# Shaping a nanobody against formylmethanofuran dehydrogenase subunit D

The target was subunit D of the tungsten formylmethanofuran dehydrogenase from Methanotrichaceae, a family of methane-producing archaea. Its binding site combined largely hydrophobic strands, a loop rich in glutamate and proline, and helices bearing both charged and nonpolar side chains.

Target sequence: MGEMEELLIVTYRGIFQEVEEALGIYSDSYREESALLFLDRGDALGRKIQADSPVLLETATGKVVVVAKVSEEPHPGIGFMPRSPWSAQLLPAEAGEGGLLQMKRFQARVGSAGEAVTTIEEIGERIRGP

Starting nanobody: QVQLQESGGGLVQPGGSLRLSCAASGYISSDDLMNWVRQAPGEGREWVSGIDWDSDNTYYADSVKGRFTIARDNVKNTLYLLMDSLKSDDTAVYYCARYAVGGGSRPAGVYWGQGTQVTVSS

Predicted complex (target, then binder):
Amino acid sequence: MGEMEELLIVTYRGIFQEVEEALGIYSDSYREESALLFLDRGDALGRKIQADSPVLLETATGKVVVVAKVSEEPHPGIGFMPRSPWSAQLLPAEAGEGGLLQMKRFQARVGSAGEAVTTIEEIGERIRGP
Amino acid sequence: QVQLQESGGGLVQPGGSLRLSCAASGYISSDDLMNWVRQAPGEGREWVSGIDWDSDNTYYADSVKGRFTIARDNVKNTLYLLMDSLKSDDTAVYYCARYAVGGGSRPAGVYWGQGTQVTVSS
Repeated sequence: MGEMEELLIVTYRGIFQEVEEALGIYSDSYREESALLFLDRGDALGRKIQADSPVLLETATGKVVVVAKVSEEPHPGIGFMPRSPWSAQLLPAEAGEGGLLQMKRFQARVGSAGEAVTTIEEIGERIRGP
Repeated sequence: QVQLQESGGGLVQPGGSLRLSCAASGYISSDDLMNWVRQAPGEGREWVSGIDWDSDNTYYADSVKGRFTIARDNVKNTLYLLMDSLKSDDTAVYYCARYAVGGGSRPAGVYWGQGTQVTVSS
């Protein structure tokens, strides 16, 4: 995998995502509201990322593939991502378990993905280990 | 509504320094990210730096790390960018930008100042 450009990721709590979480994290609707990255149009174009396509995020901790969305309002240099099992893959285990609010911002390398969106089942296997 | 007004731009020689200010009118939430974004002639906008409004957590683009320092003064409701070791490719209009972060599936709002010109010429 070649070098990918960094982006500052800002996480948030989505109201609709919270409703879907209460109904079950294995549902398609929960994934559709959670496994997302909102990109500035210029940042998406510069990375050759199309709306609704898979996008890879990578930090020193881990990597995850989610669906790219392109925001209507400009926010260059910043990507918005719901707080979820998907975003937690990018954070240290201690921060992901108890530090959701404390890890409001983090840098990640962001680029187009050659793989499908990471499934909740894959995430579950990573948490449980071998 | 928050209004943002930048100042402090100007003409400077390579290696020089400038301090930009952004006076904000109105409330800035503790969850907001305050930012500097620049746009060079004929180019898209480039994020430069950001700071949490409720802490001293700061963030920098690789192109400016070690040369630029972002700072805030919550008493004066003012954001600063201290620029050192300026290079010709730092020439741009510098915008102050508030990224309001709230509930929902996207940011609650993005607010921009009018910009201040920085020119680094040899």

All structures and outcomes here were computed rather than measured, so every effect on binding is a prediction. Residues are numbered sequentially along each chain, without an antibody scheme.

In the starting model, aspartates in the nanobody's CDR1 and CDR2 loops paired with target Lys104 and Arg105, while CDR3 and the framework gathered around the target stretch from Glu73 to Phe80. Each mutant was built on the best design so far and compared with it.

## CDR3 and the target's aromatic surface

The first mutant was p.Ser105Arg/p.Gly109Lys/p.Val110Thr. Binder Ser105 had grazed target Tyr12, Gly109 had grazed target Glu73, and Val110 had made a backbone hydrogen bond to that glutamate. Our calculations indicated that the combination strongly favored complex formation, and it was carried forward.

The binder's new Arg105 lay against target Phe16, while Lys109 stayed at the fringe of Glu73. Thr110 hydrogen-bonded to target Glu73 and the backbone of Pro74, and binder Ala108 settled onto target Phe80. Arginine's reach and threonine's hydroxyl on a valine-sized frame may both have helped, but their contributions could not be separated.

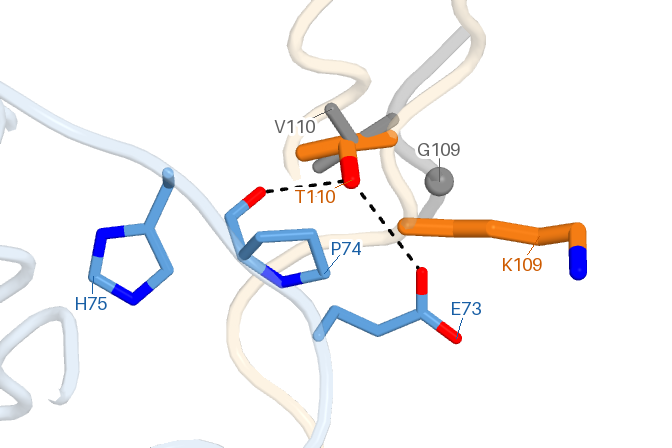
Substitutions p.Val110Thr and p.Gly109Lys, with old side chains in gray, new ones in orange, and target Glu73, Pro74 and His75 in blue. Dashes in these pictures mark polar contacts in a single prediction; the description keeps to bonds found in a majority of the models.

The substitution p.Pro107Met replaced a proline nestled against target Tyr12, Phe38 and Phe80. This variant was predicted to bind much more weakly than the best design so far. Methionine kept Phe38 and Phe80 and reached target His75, but lost Tyr12. Proline's compact ring probably suited the aromatic cluster while also holding CDR3 in shape.

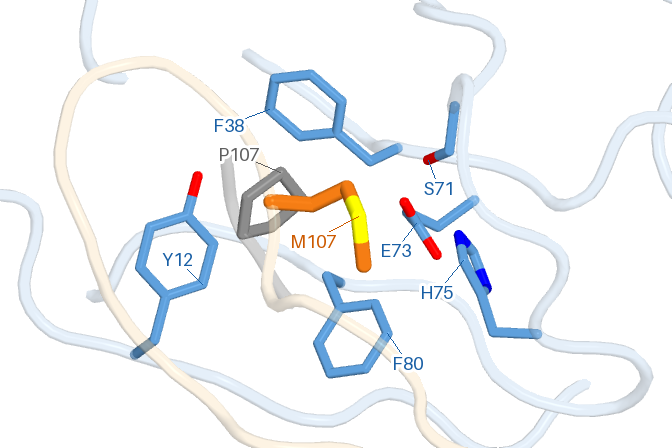
Substitution p.Pro107Met with target Tyr12, Phe38, His75 and Phe80.

With p.Pro107Trp, the same proline in the same aromatic cluster gave way to the largest side chain. What came of it was a steep decline in modeled binding. Tryptophan touched target Phe38, Ser71 and Phe80 but also lost the packing against Tyr12, although binder Arg106 gained a backbone hydrogen bond to that residue. Extra hydrophobic surface apparently could not replace proline's fit, and Pro107 stayed.

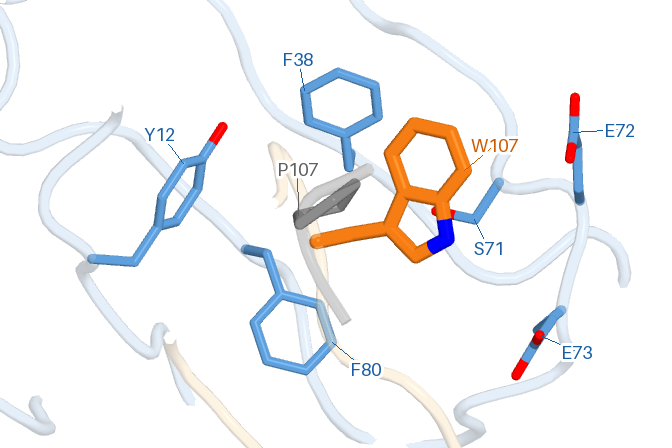
Substitution p.Pro107Trp with target Tyr12, Phe38, Ser71 and Phe80.

Next, p.Arg105Lys exchanged the binder arginine resting on target Phe16 for another long, positive residue. The calculations indicated a neutral effect on complex formation, and arginine was retained. Lysine still lay against Phe16 and formed a salt bridge with target Glu33, suggesting that either side chain could serve here.

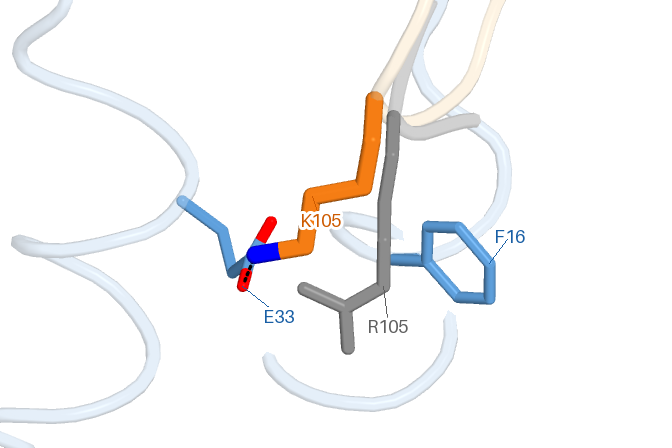
Substitution p.Arg105Lys beside target Phe16 and Glu33.

The mutant p.Gly103Met added a side chain where glycine had only brushed target Arg13. Its predicted binding was on par with the best design so far, and it was not adopted. Methionine leaned on target Ile15, a contact perhaps too peripheral to matter.

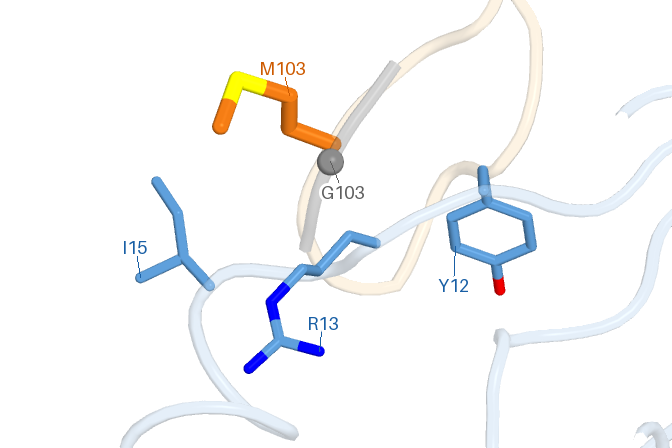
Substitution p.Gly103Met near target Tyr12, Arg13 and Ile15.

## CDR1, CDR2 and the glycines of CDR3

In p.Ser30Tyr/p.Leu33Pro/p.Gly104His, the original leucine had packed against target Ile78. The serine had lightly touched target Lys104, and the glycine had skimmed Ile15 and Phe16. Introducing all three brought a large decline in predicted binding, and they were dropped.

Tyr30 made a backbone hydrogen bond to target Arg105, Pro33 met target Val10, Ile78 and Arg105, and His104 reached target Phe16. Meanwhile, framework Val37 and Arg45 lost target Pro76, and Trp47 lost target Leu8. Adding a proline or removing a glycine may have reshaped the loops and unseated the framework, though no single substitution could be blamed.

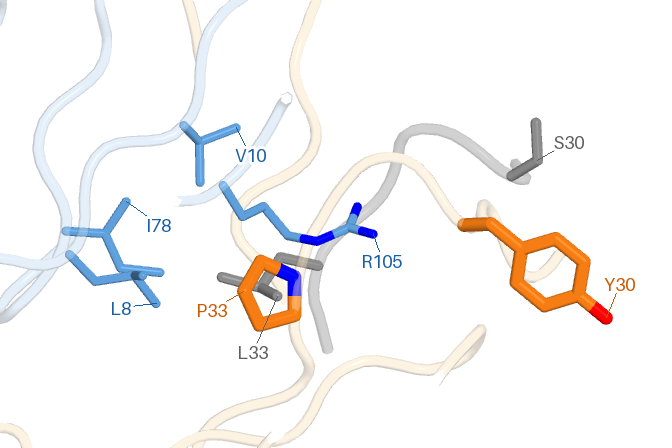
Substitutions p.Leu33Pro and p.Ser30Tyr with target Leu8, Val10, Ile78 and Arg105.

The mutant p.Asp31Asn/p.Gly102Arg/p.Arg106Phe altered an aspartate that had a salt bridge with target Lys104 and a backbone hydrogen bond to target Arg105. Gly102 had grazed target Tyr12, and Arg106 had no consistent partner. By our calculations, the set was neutral toward complex formation, and it was not kept.

Asn31 retained only glancing contact, Arg102 and Phe106 added nothing firm, and framework Arg45 picked up target Pro74. The lost salt bridge may have been worth little, as is common for exposed charge pairs, or the other changes may have offset it.

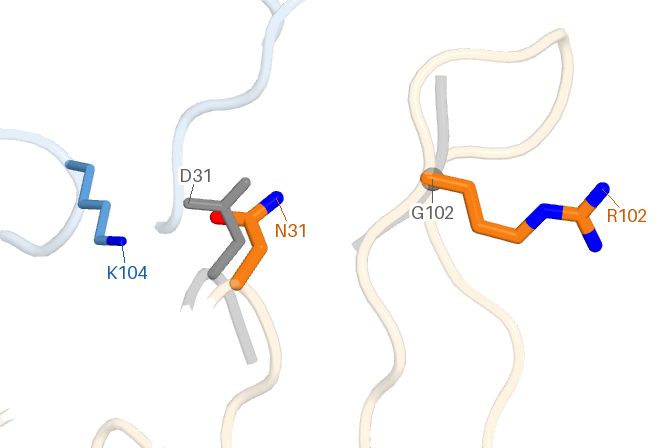
Substitutions p.Asp31Asn and p.Gly102Arg, shown with target Lys104.

In p.Tyr59Phe/p.Gly103Pro/p.Gly104Ala, the tyrosine had rested on target Leu8 and Arg105, while the glycines had skimmed target Arg13, Ile15 and Phe16. The variant was expected to bind far more weakly than the best design so far and was set aside.

Phe59 kept the same partners, Pro103 gained packing and a backbone hydrogen bond with target Ile15, and Ala104 made only light contact. Apart from binder Val37 leaving target Pro76, the contacts offered little explanation. Stiffening the glycine stretch or removing the tyrosine hydroxyl could have been responsible.

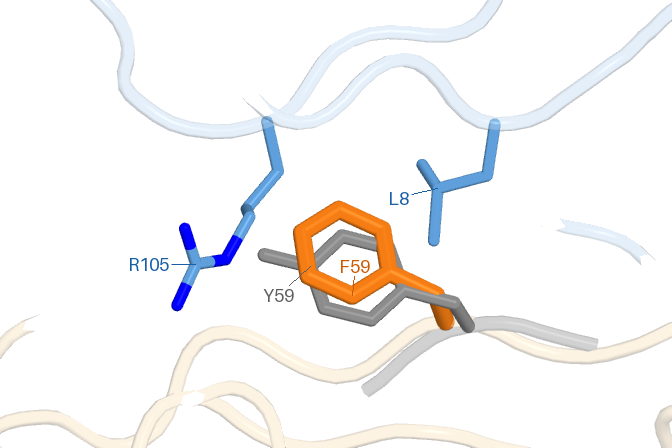
Substitution p.Tyr59Phe beside target Leu8 and Arg105.

## CDR3 along the target's His75 loop

The substitution p.Thr110His replaced the threonine that hydrogen-bonded to target Glu73 and the backbone of Pro74. What followed was a sharp decline in computed binding, so threonine stayed. Histidine gave up those bonds to lie against target His75 and Phe80, and binder Ala108 lost its own contact with Phe80. The ring probably crowded a spot better suited to a small residue.

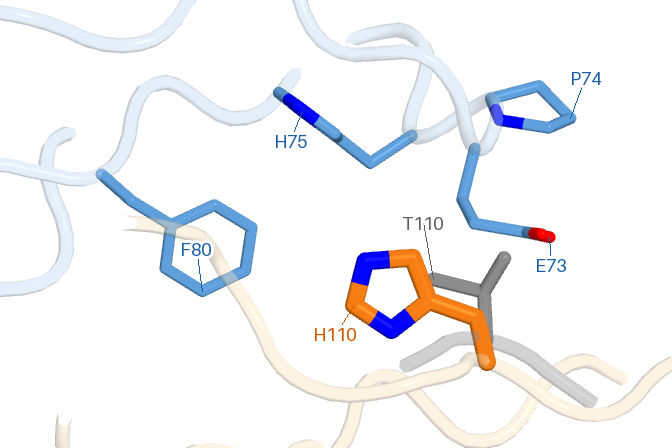
Substitution p.Thr110His with target Glu73, Pro74, His75 and Phe80.

The mutant p.Leu33Ile/p.Pro107Arg/p.Thr110Tyr changed the leucine on target Ile78, the proline in the aromatic cluster and the threonine bonded to target Glu73 and Pro74. Our calculations indicated that it strongly disfavored complex formation, and it was discarded. The nanobody could not be placed reliably, so its new contacts were unknown. The result was consistent with the earlier large replacements at 107 and 110, and said little about isoleucine at 33.

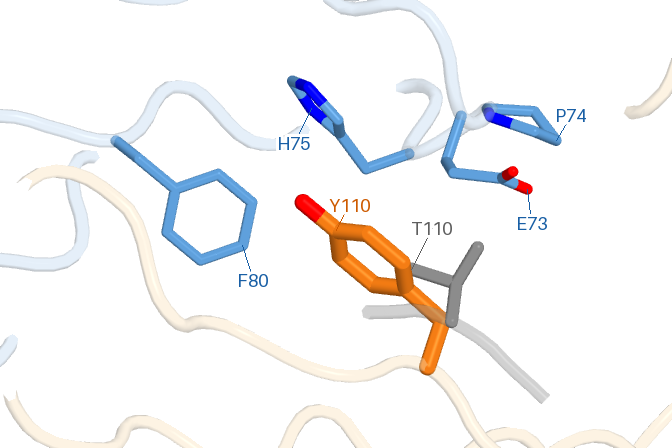
Substitution p.Thr110Tyr with target Glu73, Pro74, His75 and Phe80.

With p.Ala108Val, an alanine sitting on target Phe80 gained two methyl groups. This variant was predicted to bind more strongly, and it became the best design so far.

Valine covered target His75 as well as Phe80. Binder Gly103 gained a backbone hydrogen bond with target Ile15, while Thr110 gained packing against His75 and lost a hydrogen bond to Glu73. The modestly larger side chain probably filled spare room beside the two rings. Binder Val37 lost target Pro76 here too, so that loss alone was unlikely to explain the earlier declines.

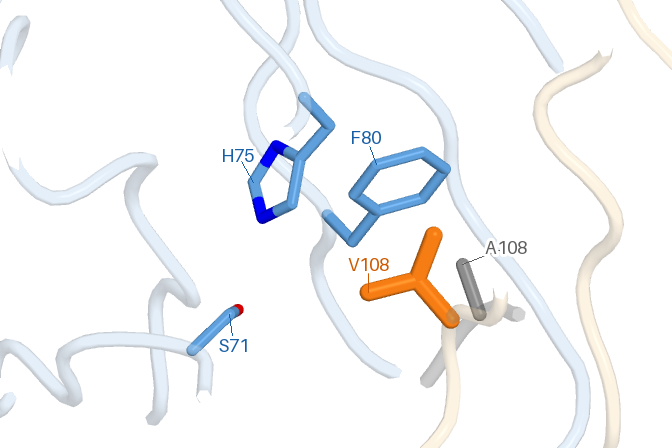
Substitution p.Ala108Val beside target Ser71, His75 and Phe80.

## Around target Arg105 and Ile15

In p.Asp52Tyr/p.Val101Asn/p.Gly104Ala, the aspartate had formed a salt bridge with target Arg105. The valine had packed against target Tyr12 and Phe80, and the glycine had brushed Tyr12 and Phe16. Introducing the set produced a decline in predicted binding, and it was not carried forward.

Tyr52 packed against target Arg105 and hydrogen-bonded to it, but the charge pairing was gone. Asn101 had no stable contact, Ala104 remained peripheral, and framework Trp47 lost target Leu8. The cost may have come from the missing charge, a polar residue facing aromatic rings, or a less flexible loop.

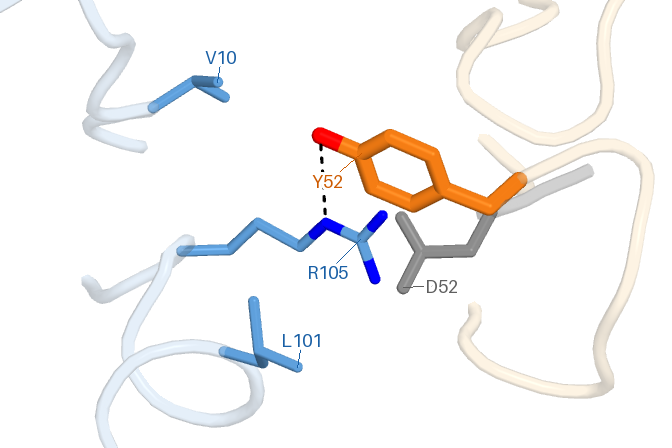
Substitution p.Asp52Tyr with target Val10, Leu101 and Arg105.

The mutant p.Gly103Ser altered the glycine whose backbone now bonded to that of target Ile15. The calculations indicated little effect on complex formation, and glycine was retained. Serine preserved the bond, as one might expect of an interaction that needs no side chain.

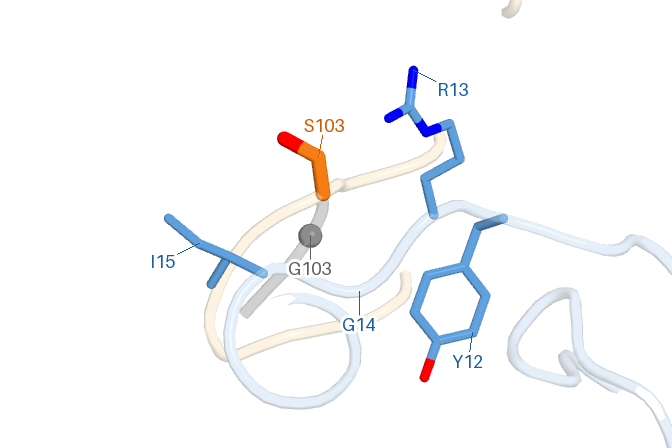
Substitution p.Gly103Ser near target Tyr12, Arg13, Gly14 and Ile15.

In CDR2, p.Ser55Thr enlarged a serine with no lasting target contact. The variant's expected binding matched that of the best design so far, and it was not adopted. Threonine found no partner either, which probably explained the indifference. Binder Lys109 gained a salt bridge with target Glu73 without evident benefit.

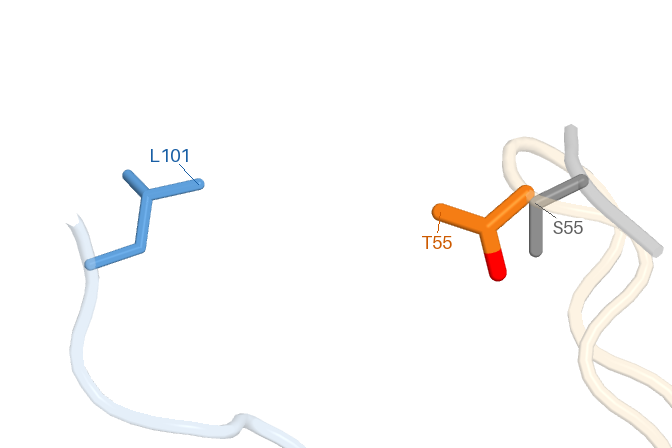
Substitution p.Ser55Thr, shown with target Leu101.

In CDR1, p.Asp32Gln removed a charge at the fringe of target Arg105. It brought no real shift in modeled binding, and aspartate stayed. Glutamine was just as peripheral. Binder Asp31 lost its salt bridge with target Lys104 while Lys109 gained one with target Glu73, changes that may have been minor or may have canceled out.

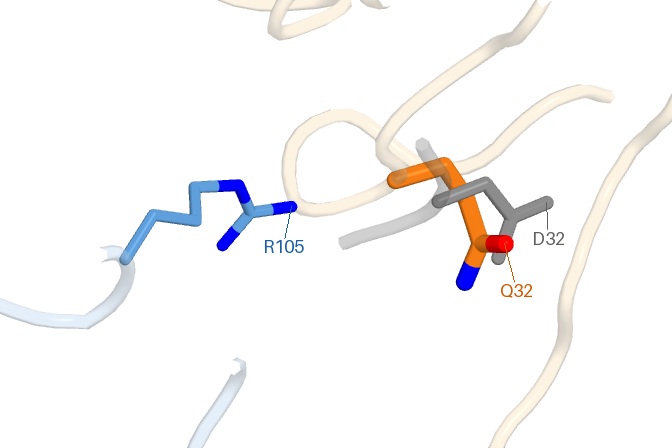
Substitution p.Asp32Gln near target Arg105.

## The whole interface

The best design overall was p.Ser105Arg/p.Ala108Val/p.Gly109Lys/p.Val110Thr. It had a confidently modeled interface and was predicted to bind far better than the starting nanobody.

Final sequence: QVQLQESGGGLVQPGGSLRLSCAASGYISSDDLMNWVRQAPGEGREWVSGIDWDSDNTYYADSVKGRFTIARDNVKNTLYLLMDSLKSDDTAVYYCARYAVGGGRRPVKTYWGQGTQVTVSS

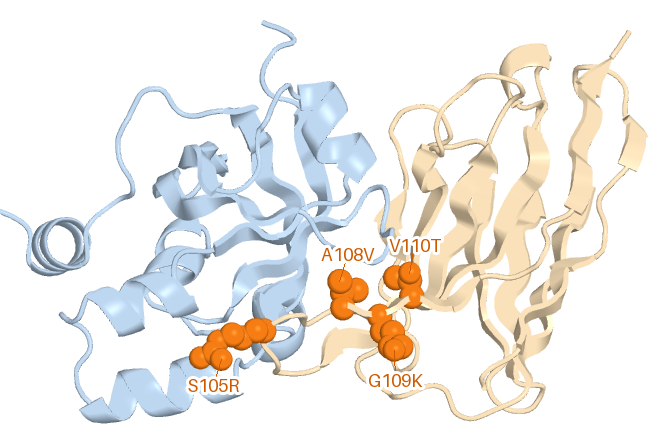
The final complex, with the target in pale blue, the nanobody in pale orange and side chains that differ from the start as orange spheres.

The predictions favored a CDR3 that fitted compact side chains against the target's rings: Pro107 on Tyr12 and Phe38, Val108 on His75 and Phe80, and a small, polar Thr110 along Glu73 to His75. At binder position 105, arginine or lysine could span target Phe16 and Glu33.

Binder Trp47, Tyr99 and Trp112 supplied aromatic packing around target Pro74 to Ile78, though they were never varied. Binder Leu33, Tyr59 and Val101 added further packing, and Asp52 paired with target Arg105. These four were changed only in combinations, all of which fared worse.

The models tolerated the substitutions at binder positions 32 and 55, as well as serine or methionine at 103. They argued against replacing Pro107 with a large residue or putting a ring at 110. They also favored keeping Gly104, more tentatively, since every mutant that replaced it lost predicted binding but also carried other substitutions.